Client: The target is a DUF1836 domain-containing protein from Clostridia: MDFKDSHYIKEILDFHLPRFDELPNIDLYMDQVLSIIENSLSIFSSENEENIITKSMINNYVKQNVIEKPFKKRYKRFHVSYLIIISTLKRVLSISEISKIINNQDYEVEEFYNMFCYELERSLKDTFVGEVDCDNTENKLIEDNIHNKILVASIRAFSNKVYVQKLIEFNEEEQKETLC

The starting minibinder is: GVDAEEVERLIERMDRVMDELTEEAREAGDDELASGLELLHAILKESLLKLLEYAESEGMDPEIHEERKEEAEQFGRNGAIILEFFLEEMRRR

Backbone model:
């Protein structure tokens, strides 16, 4: 079987990140935040079953001021938005680098998060399939400043890391079927 | 009051039924359904575990008992909204 015909390609083509307005607009407990993030990023899980994000990671991000503190242990959808960005980018960047990306941009959280979602979906499709329709400007990042260049480059780095991981997994599956 | 033993038995029965349904979906090759059942199972279980904590807190410090009640109620309300979110995400895929 060729990788282009594999289930990995279908998973990437079907991948969707919930946009800001699609996230639950309620006061969330930590466990509910974890569930939303795990579900949203589940296709990026490895066979190691390492958690995408943990309670201790979220507590650390709050302590280091990477994200705002919850109110009375309740999280808003803007916390979820930043945690999705952090959980994605931590695969290729340090928390210090991610903090700079989040805290040095001028967009409101809804706009910033939606631009991140669009660019990640586009970047994954471009990386895996090689063709991306660029005529839709909705939520498209314009690389007219250094902060946007950094974000786009970070997302491309993540997409290529995922591509490498899926190729390795595919090759291992092919070898297992051959030996069987 | 809420009877802790009844909640425990409900959780056990739910786990058994949900595990069986999930396994059946996987055996039929319907991975999308199996994943949806696992999400539903997790949402329901978390809510019932909070209800169990409330039931088990009867006789403790009244402030702790009231805190457990508020948590159980909030988890139930949130669970419905979060389930709706997950169902909508599945529809979009």
């Amino acid at each position: 079987m060729d990788f282009k015909d594999s289930h990995y390609i279908k998973e990437i083509l079907d991948f969707h990140l919930p946009r800001f307005d699609e996230l639950p607009n309620i006061d969330l407990y930590m466990d509910q935040v974890l569930s939303i993030i795990e579900n949203s990023l589940s296709i990026f899980s490895s066979e190691n079953e390492e958690n995408i994000i943990t309670k201790s990671m979220i507590n650390n991000y709050v302590k280091q001021n990477v994200i705002e503190k919850p109110f009375k242990k309740r999280y808003k959808r803007f916390h979820v938005s930043y945690l999705i960005i952090i959980s994605t980018l931590k695969r290729v960047l340090s928390i210090s680098e991610i903090s700079k990306i989040i805290n040095n941009q001028d967009y409101e959280v809804e706009e910033f998060y939606n631009m991140f979602c669009y660019e990640l979906e586009r970047s994954l499709k471009d990386t895996f399939v090689g063709e991306v329709d660029c005529d839709n400007t909705e939520n498209k990042l314009i690389e007219d400043n250094i902060h946007n260049k950094i974000l786009v480059a970070s997302i491309r780095a993540f997409s290529n890391k995922v591509y490498v991981q899926k190729l390795i997994e595919f090759n291992e599956e092919e070898q297992k079927e051959t030996l069987c | 009051g809420v009877d802790a033993e009844e909640v425990e038995r409900l959780i056990e029965r739910m786990d058994r039924v949900m595990d069986e349904l999930t396994e059946e979906a996987r055996e039929a090759g319907d991975d999308e359904l199996a994943s949806g059942l696992e999400l539903l199972h997790a949402i329901l279980k978390e809510s019932l575990l909070k209800l169990l904590e409330y039931a088990e807190s009867e006789g403790m410090d009244p402030e702790i008992h009231e805190e457990r009640k508020e948590e159980a109620e909030q988890f139930g309300r949130n669970g419905a909204i979060i389930l709706e979110f997950f169902l909508e995400e599945m529809r979009r895929r």

Consultant: Every structure and every effect on binding described here is computed, not measured.

Client: The first step mutates the binder with L39->T + I81->V + R92->K. What happens?

Consultant: L39, on helix 2, grazes target N39. On helix 3, I81 rests against target I26 and R92 forms a salt bridge with target E22. The set is predicted to be tolerated, without gain, so the start remains the parent sequence. Each replacement keeps its partner, which probably explains why.

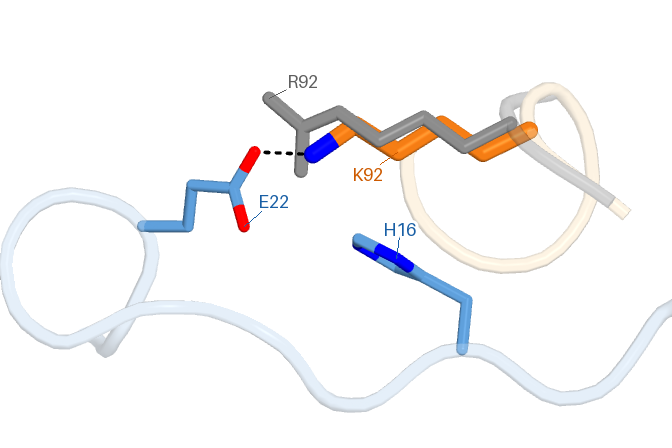
R92->K near target H16 and E22, with the old side chain gray, the new one orange and target residues blue. Throughout, dashed lines are the polar contacts of just the one model drawn; the description keeps to bonds found in a majority of the models.

Client: What about F86->Q + E89->N?

Consultant: On helix 3, F86 covers target S35, I36 and N39, while E89 meets target P18 near the like-charged E22. Predicted binding is about the same, and the parent sequence stays. Q86 hydrogen-bonds to target S35 and N39, perhaps compensating for the lost ring, while N89 makes only glancing contacts.

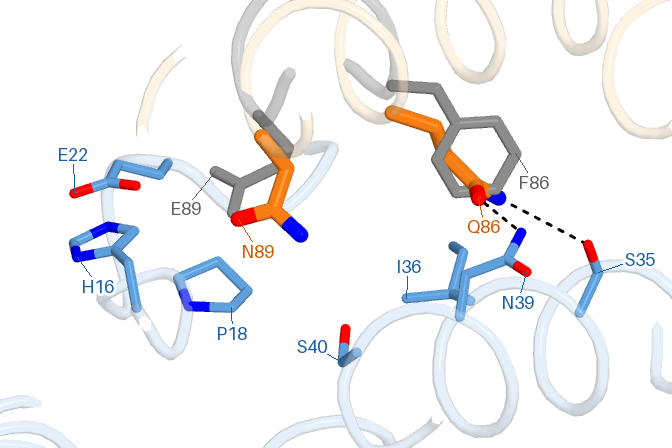
F86->Q + E89->N with target P18, E22, S35, I36 and N39.

Client: And N78->W + R93->N?

Consultant: N78, on helix 3, hydrogen-bonds to target Q32 and the backbone of target D27. The terminal R93 only brushes target D14 and N39. This variant is predicted to bind worse. It has no reliable pose, so blaming the lost N78 bonds is an inference.

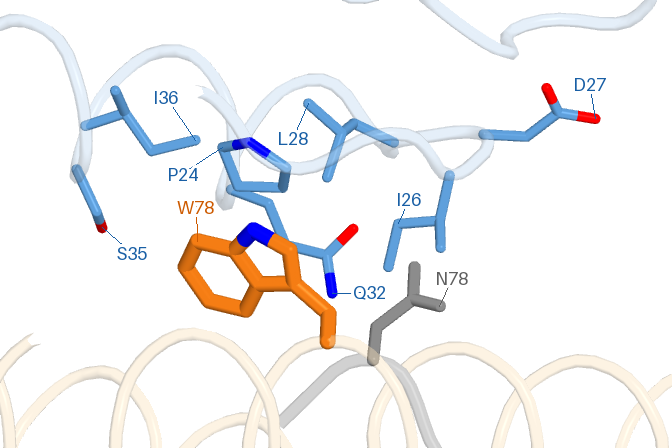
N78->W beside target I26, D27 and Q32.

Client: How does F85->L + E89->L fare?

Consultant: F85, on helix 3, lies against target P18, E22, L23, P24 and I36, and E89 shares the P18 contact. The predicted effect is negative. Leucine may fill the ring's space poorly, but the binder's placement is uncertain and neither mutation is isolated.

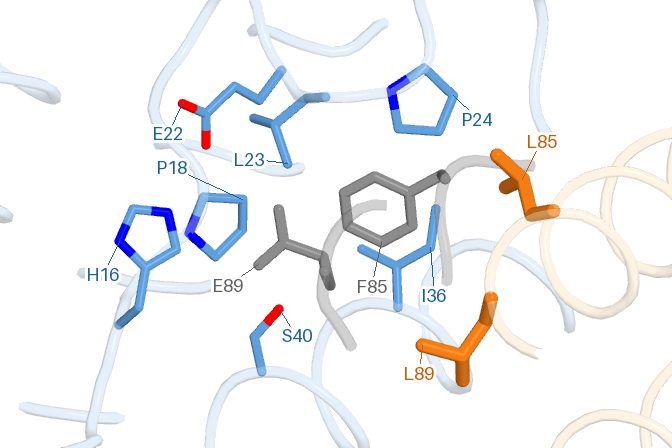
F85->L + E89->L laid onto the parent's pose, with target P18, E22, P24 and I36.

Client: What does F75->W + F86->L + R92->G do?

Consultant: Along helix 3, F75 touches target Y29 and Q32, F86 sits on the target helix around I36, and R92 pairs with target E22. The combination is predicted to be damaging, with no dependable pose. Glycine cannot keep the salt bridge and tends to loosen helices, though any of the three could be responsible.

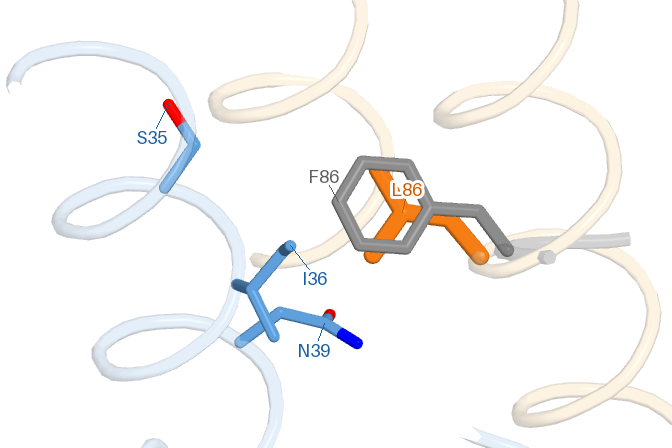
F86->L facing target S35, I36 and N39.

Client: And Q74->D + F86->H?

Consultant: Q74, on helix 3, leans on target Y29, and F86 on target S35, I36 and N39. The predicted effect is neutral, so neither is kept. D74 hydrogen-bonds to target Y29 and pairs with target R74, while H86 hydrogen-bonds to target S35 and N39. Salt bridges also appear elsewhere, so the contacts don't explain the lack of gain.

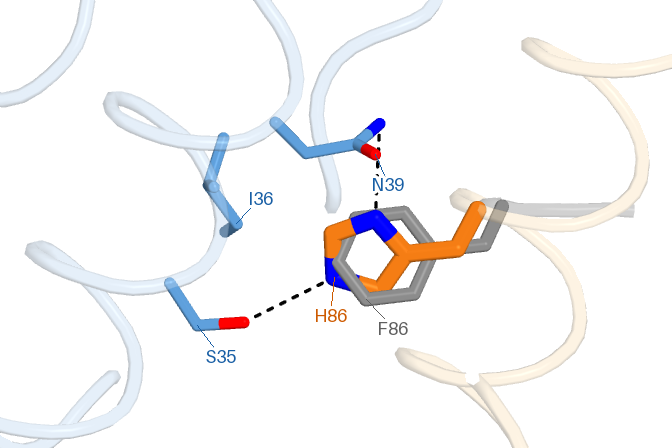
F86->H with target S35, I36 and N39.

Client: What about Q74->F alone?

Consultant: It replaces the same glutamine against target Y29, and the variant is predicted to bind worse. No trustworthy pose emerges. Since aspartate is accommodated here, the site may prefer a polar side chain to a bulky ring.

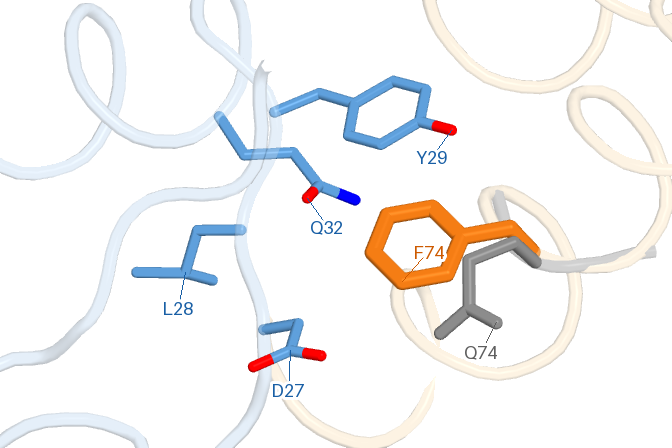
Q74->F near target D27, Y29 and Q32.

Client: What happens with E71->D?

Consultant: E71, on helix 3, scarcely contacts target Y29. The mutation is predicted to be advantageous and enters the parent sequence. D71 presses against target Y29, hydrogen-bonds to it and forms a salt bridge with target R74. The charge is unchanged, so the shorter side chain probably positions its carboxylate better.

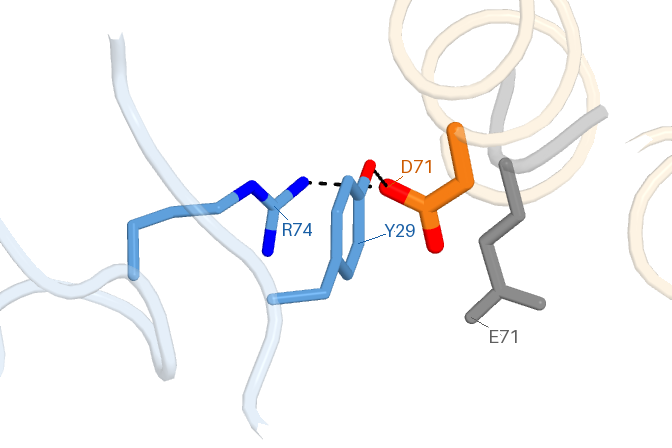
E71->D with target Y29 and R74.

Client: How about F85->Y + F86->N?

Consultant: These two rings span the target surface from P18 and P24 to I36 and N39. The predicted effect is strongly negative, and no pose is convincing. Adding polar groups at both positions may spoil their hydrophobic packing.

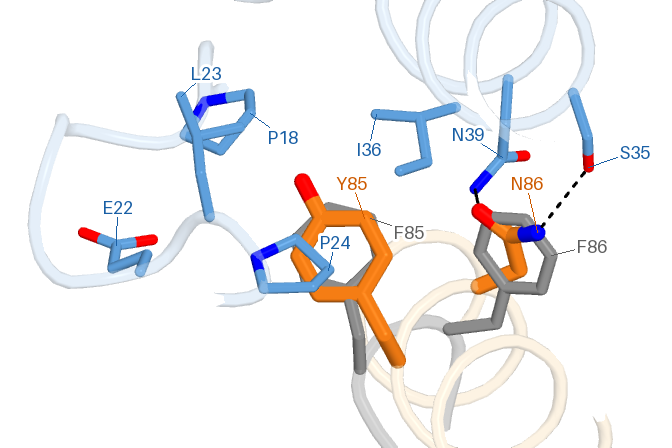
F85->Y + F86->N with target P18, P24, I36 and N39.

Client: And N78->Y?

Consultant: N78 nestles against target I26 while bonding to target D27 and Q32. This single mutation is predicted to be severely damaging. The new contacts can't be established, but together with the tryptophan variant it suggests that a large ring cannot substitute for the small amide.

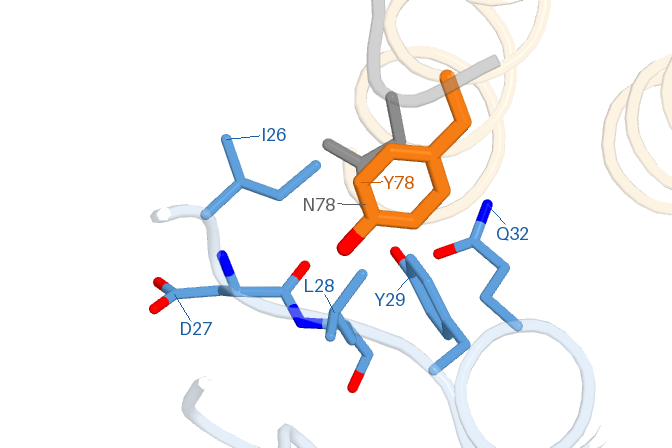
N78->Y laid onto the parent's pose, with target I26, D27 and Q32.

Client: What does E38->R + F85->Q + E89->R do?

Consultant: E38, on helix 2, has no consistent partner. F85 occupies the patch around target P24, and E89 sits near target E22. The variant is predicted to bind far better and becomes the parent sequence.

The binder shifts. Q85 hydrogen-bonds to the backbone of target N25, R89 lies against target E22, and R38 skims target N39. Binder D71 loses its hydrogen bond and salt bridge, while binder D31 and E32 approach target D14 and E22, respectively. Trading two acids for arginines plausibly suits this acidic surface, but no single mutation can take the credit.

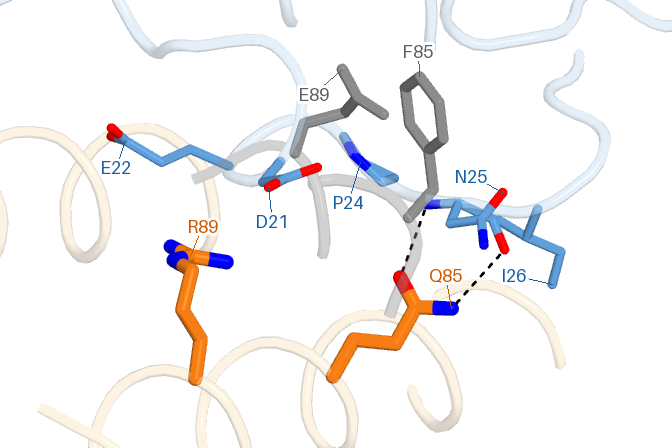
F85->Q + E89->R, with the old binder laid onto the new pose, near target E22, P24 and N25.

Client: What if R38->L follows?

Consultant: R38 has only that faint contact with target N39. Replacing it is predicted to be damaging, so arginine stays. L38 touches just as lightly, leaving the result unexplained by contacts, although the lost positive charge might matter at a distance.

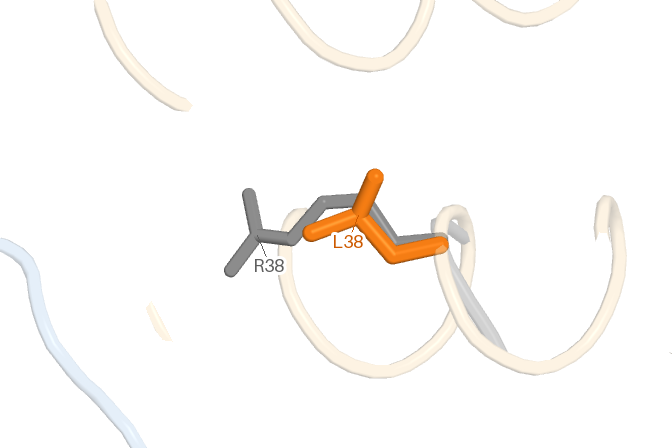
R38->L, with no target residue close enough to be drawn.

Client: And D31->K + I43->L?

Consultant: On helix 2, binder D31 touches target H16 and the like-charged D14, while I43 meets target Q32 and I36. The predicted effect is positive, and both join the parent sequence. K31 keeps those neighbours and hydrogen-bonds to the backbone of target L13, though it nears the positive target K125. L43 retains the isoleucine's partners. Relief of the repulsion with target D14 is a plausible cause, but the mutations aren't separated.

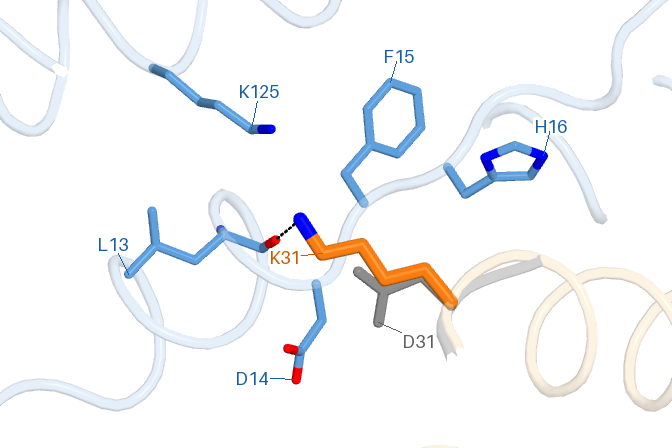
D31->K among target L13, D14, H16 and K125.

Client: How does S35->N + F75->R compare?

Consultant: Binder S35, on helix 2, hydrogen-bonds to the backbone of target H16, and F75 now covers target Y29, D31 and Q32. The pair is predicted to be tolerated but isn't adopted. N35 loses the backbone bond, and R75 gains a salt bridge to target D31 as binder K50 loses its own. Gains and losses may cancel.

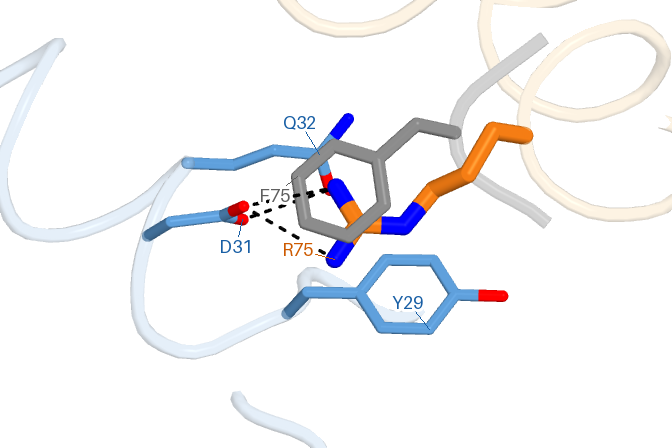
F75->R with target Y29, D31 and Q32.

Client: What about R26->N + Q74->Y + N78->L?

Consultant: R26, on helix 1, forms a salt bridge with target D14, Q74 touches target Y29, and N78 bonds to target D27 and Q32. This variant is predicted to bind much worse. Y74 gains a hydrogen bond to target R74, but N26 loses steady contact and L78 keeps only its packing against target I26. The lost polar interactions probably outweigh the gain.

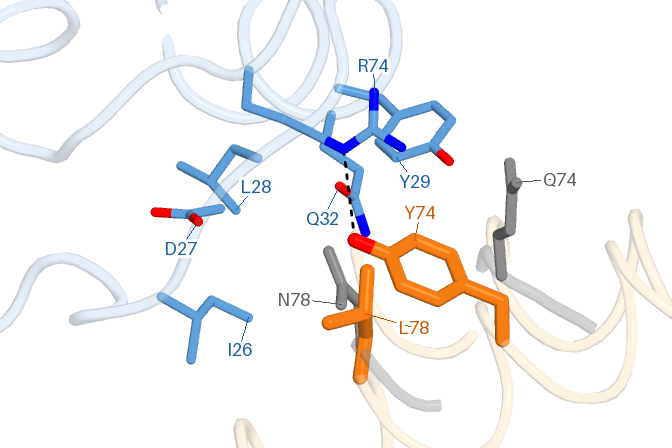
N78->L + Q74->Y near target I26, D27, Y29, Q32 and R74.

Client: And R26->H + L39->I?

Consultant: R26 pairs with target D14, and L39 now rests on target I36. Predicted binding hardly changes, and the parent sequence stands. H26 gives up the salt bridge, I39 meets target P18, and binder E32 picks up target H16. That bridge may be dispensable, or the new packing may offset it.

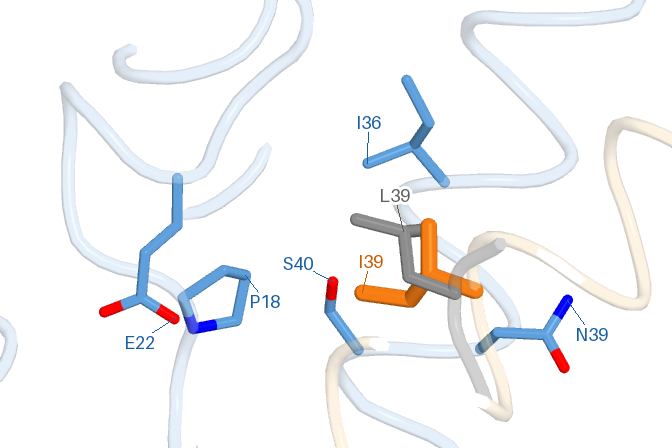
L39->I with target P18 and I36.

Client: What does S35->Y + Q74->W + Q85->Y give?

Consultant: Binder S35 and Q85 bond to the target backbone at H16 and N25, and Q74 adjoins target Y29. The step is predicted to be highly damaging. Y35 hydrogen-bonds to target S40, W74 spreads over target D27, Y29 and R74, and Y85 bonds to the target backbone at D21 and L23. However, binder F75 and N78 lose packing, so the added bulk may unseat helix 3.

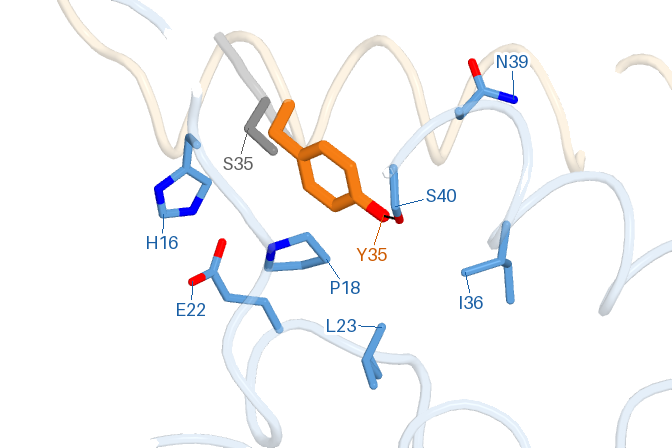
S35->Y near target H16, P18 and S40.

Client: And S35->D + A42->L + K50->H?

Consultant: Along helix 2, S35 bonds to target H16, A42 touches target N39, and K50 pairs with target D31. The predicted effect is sharply negative. D35 loses the backbone bond and H50 the salt bridge, while L42 additionally reaches target S35. Binder R26 also loses its bridge. Making the binder more negative against an acidic surface may contribute.

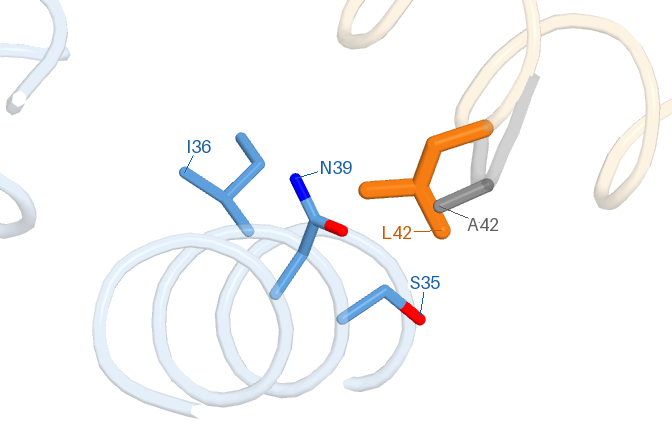
A42->L facing target S35, I36 and N39.

Client: Which design is best overall?

Consultant: It carries D31->K + E38->R + I43->L + E71->D + F85->Q + E89->R and is predicted to bind far better than the start, with a confidently modelled interface: GVDAEEVERLIERMDRVMDELTEEAREAGDKELASGLRLLHALLKESLLKLLEYAESEGMDPEIHEERKEDAEQFGRNGAIILEQFLERMRRR

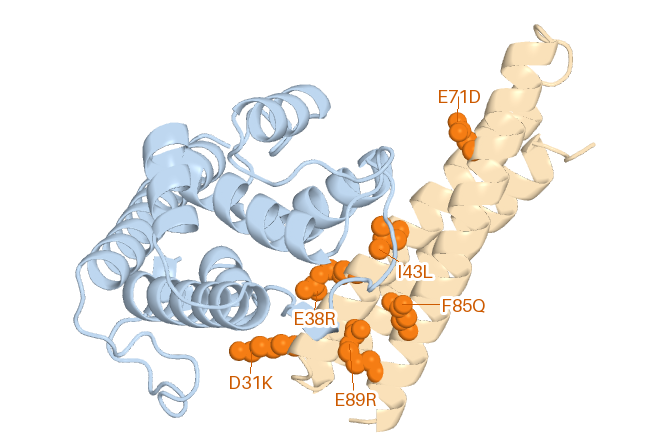
The final complex, with the target pale blue, the binder pale orange and side chains that differ from the start as orange spheres.

Client: What does this target want from a binder?

Consultant: On helix 3, the predictions favor a small amide at 78, bonding to target D27 and Q32, with F75, I81 and I82 packing around it. They also favor aspartate at 71, a modest polar residue at 74, and Q85 with R89 facing target N25 and E22.

On helix 2, they favor positive residues at 31 and 38, a small polar residue at 35 beside target H16, aliphatic side chains at 39 and 43 near target I36, and a positive partner such as K50 for target D31. Many of these preferences rest on combined mutations.

The predictions argue against aromatic rings at 74 or 78, giving up the hydrogen bonds at 78, and making helix 2 more negative.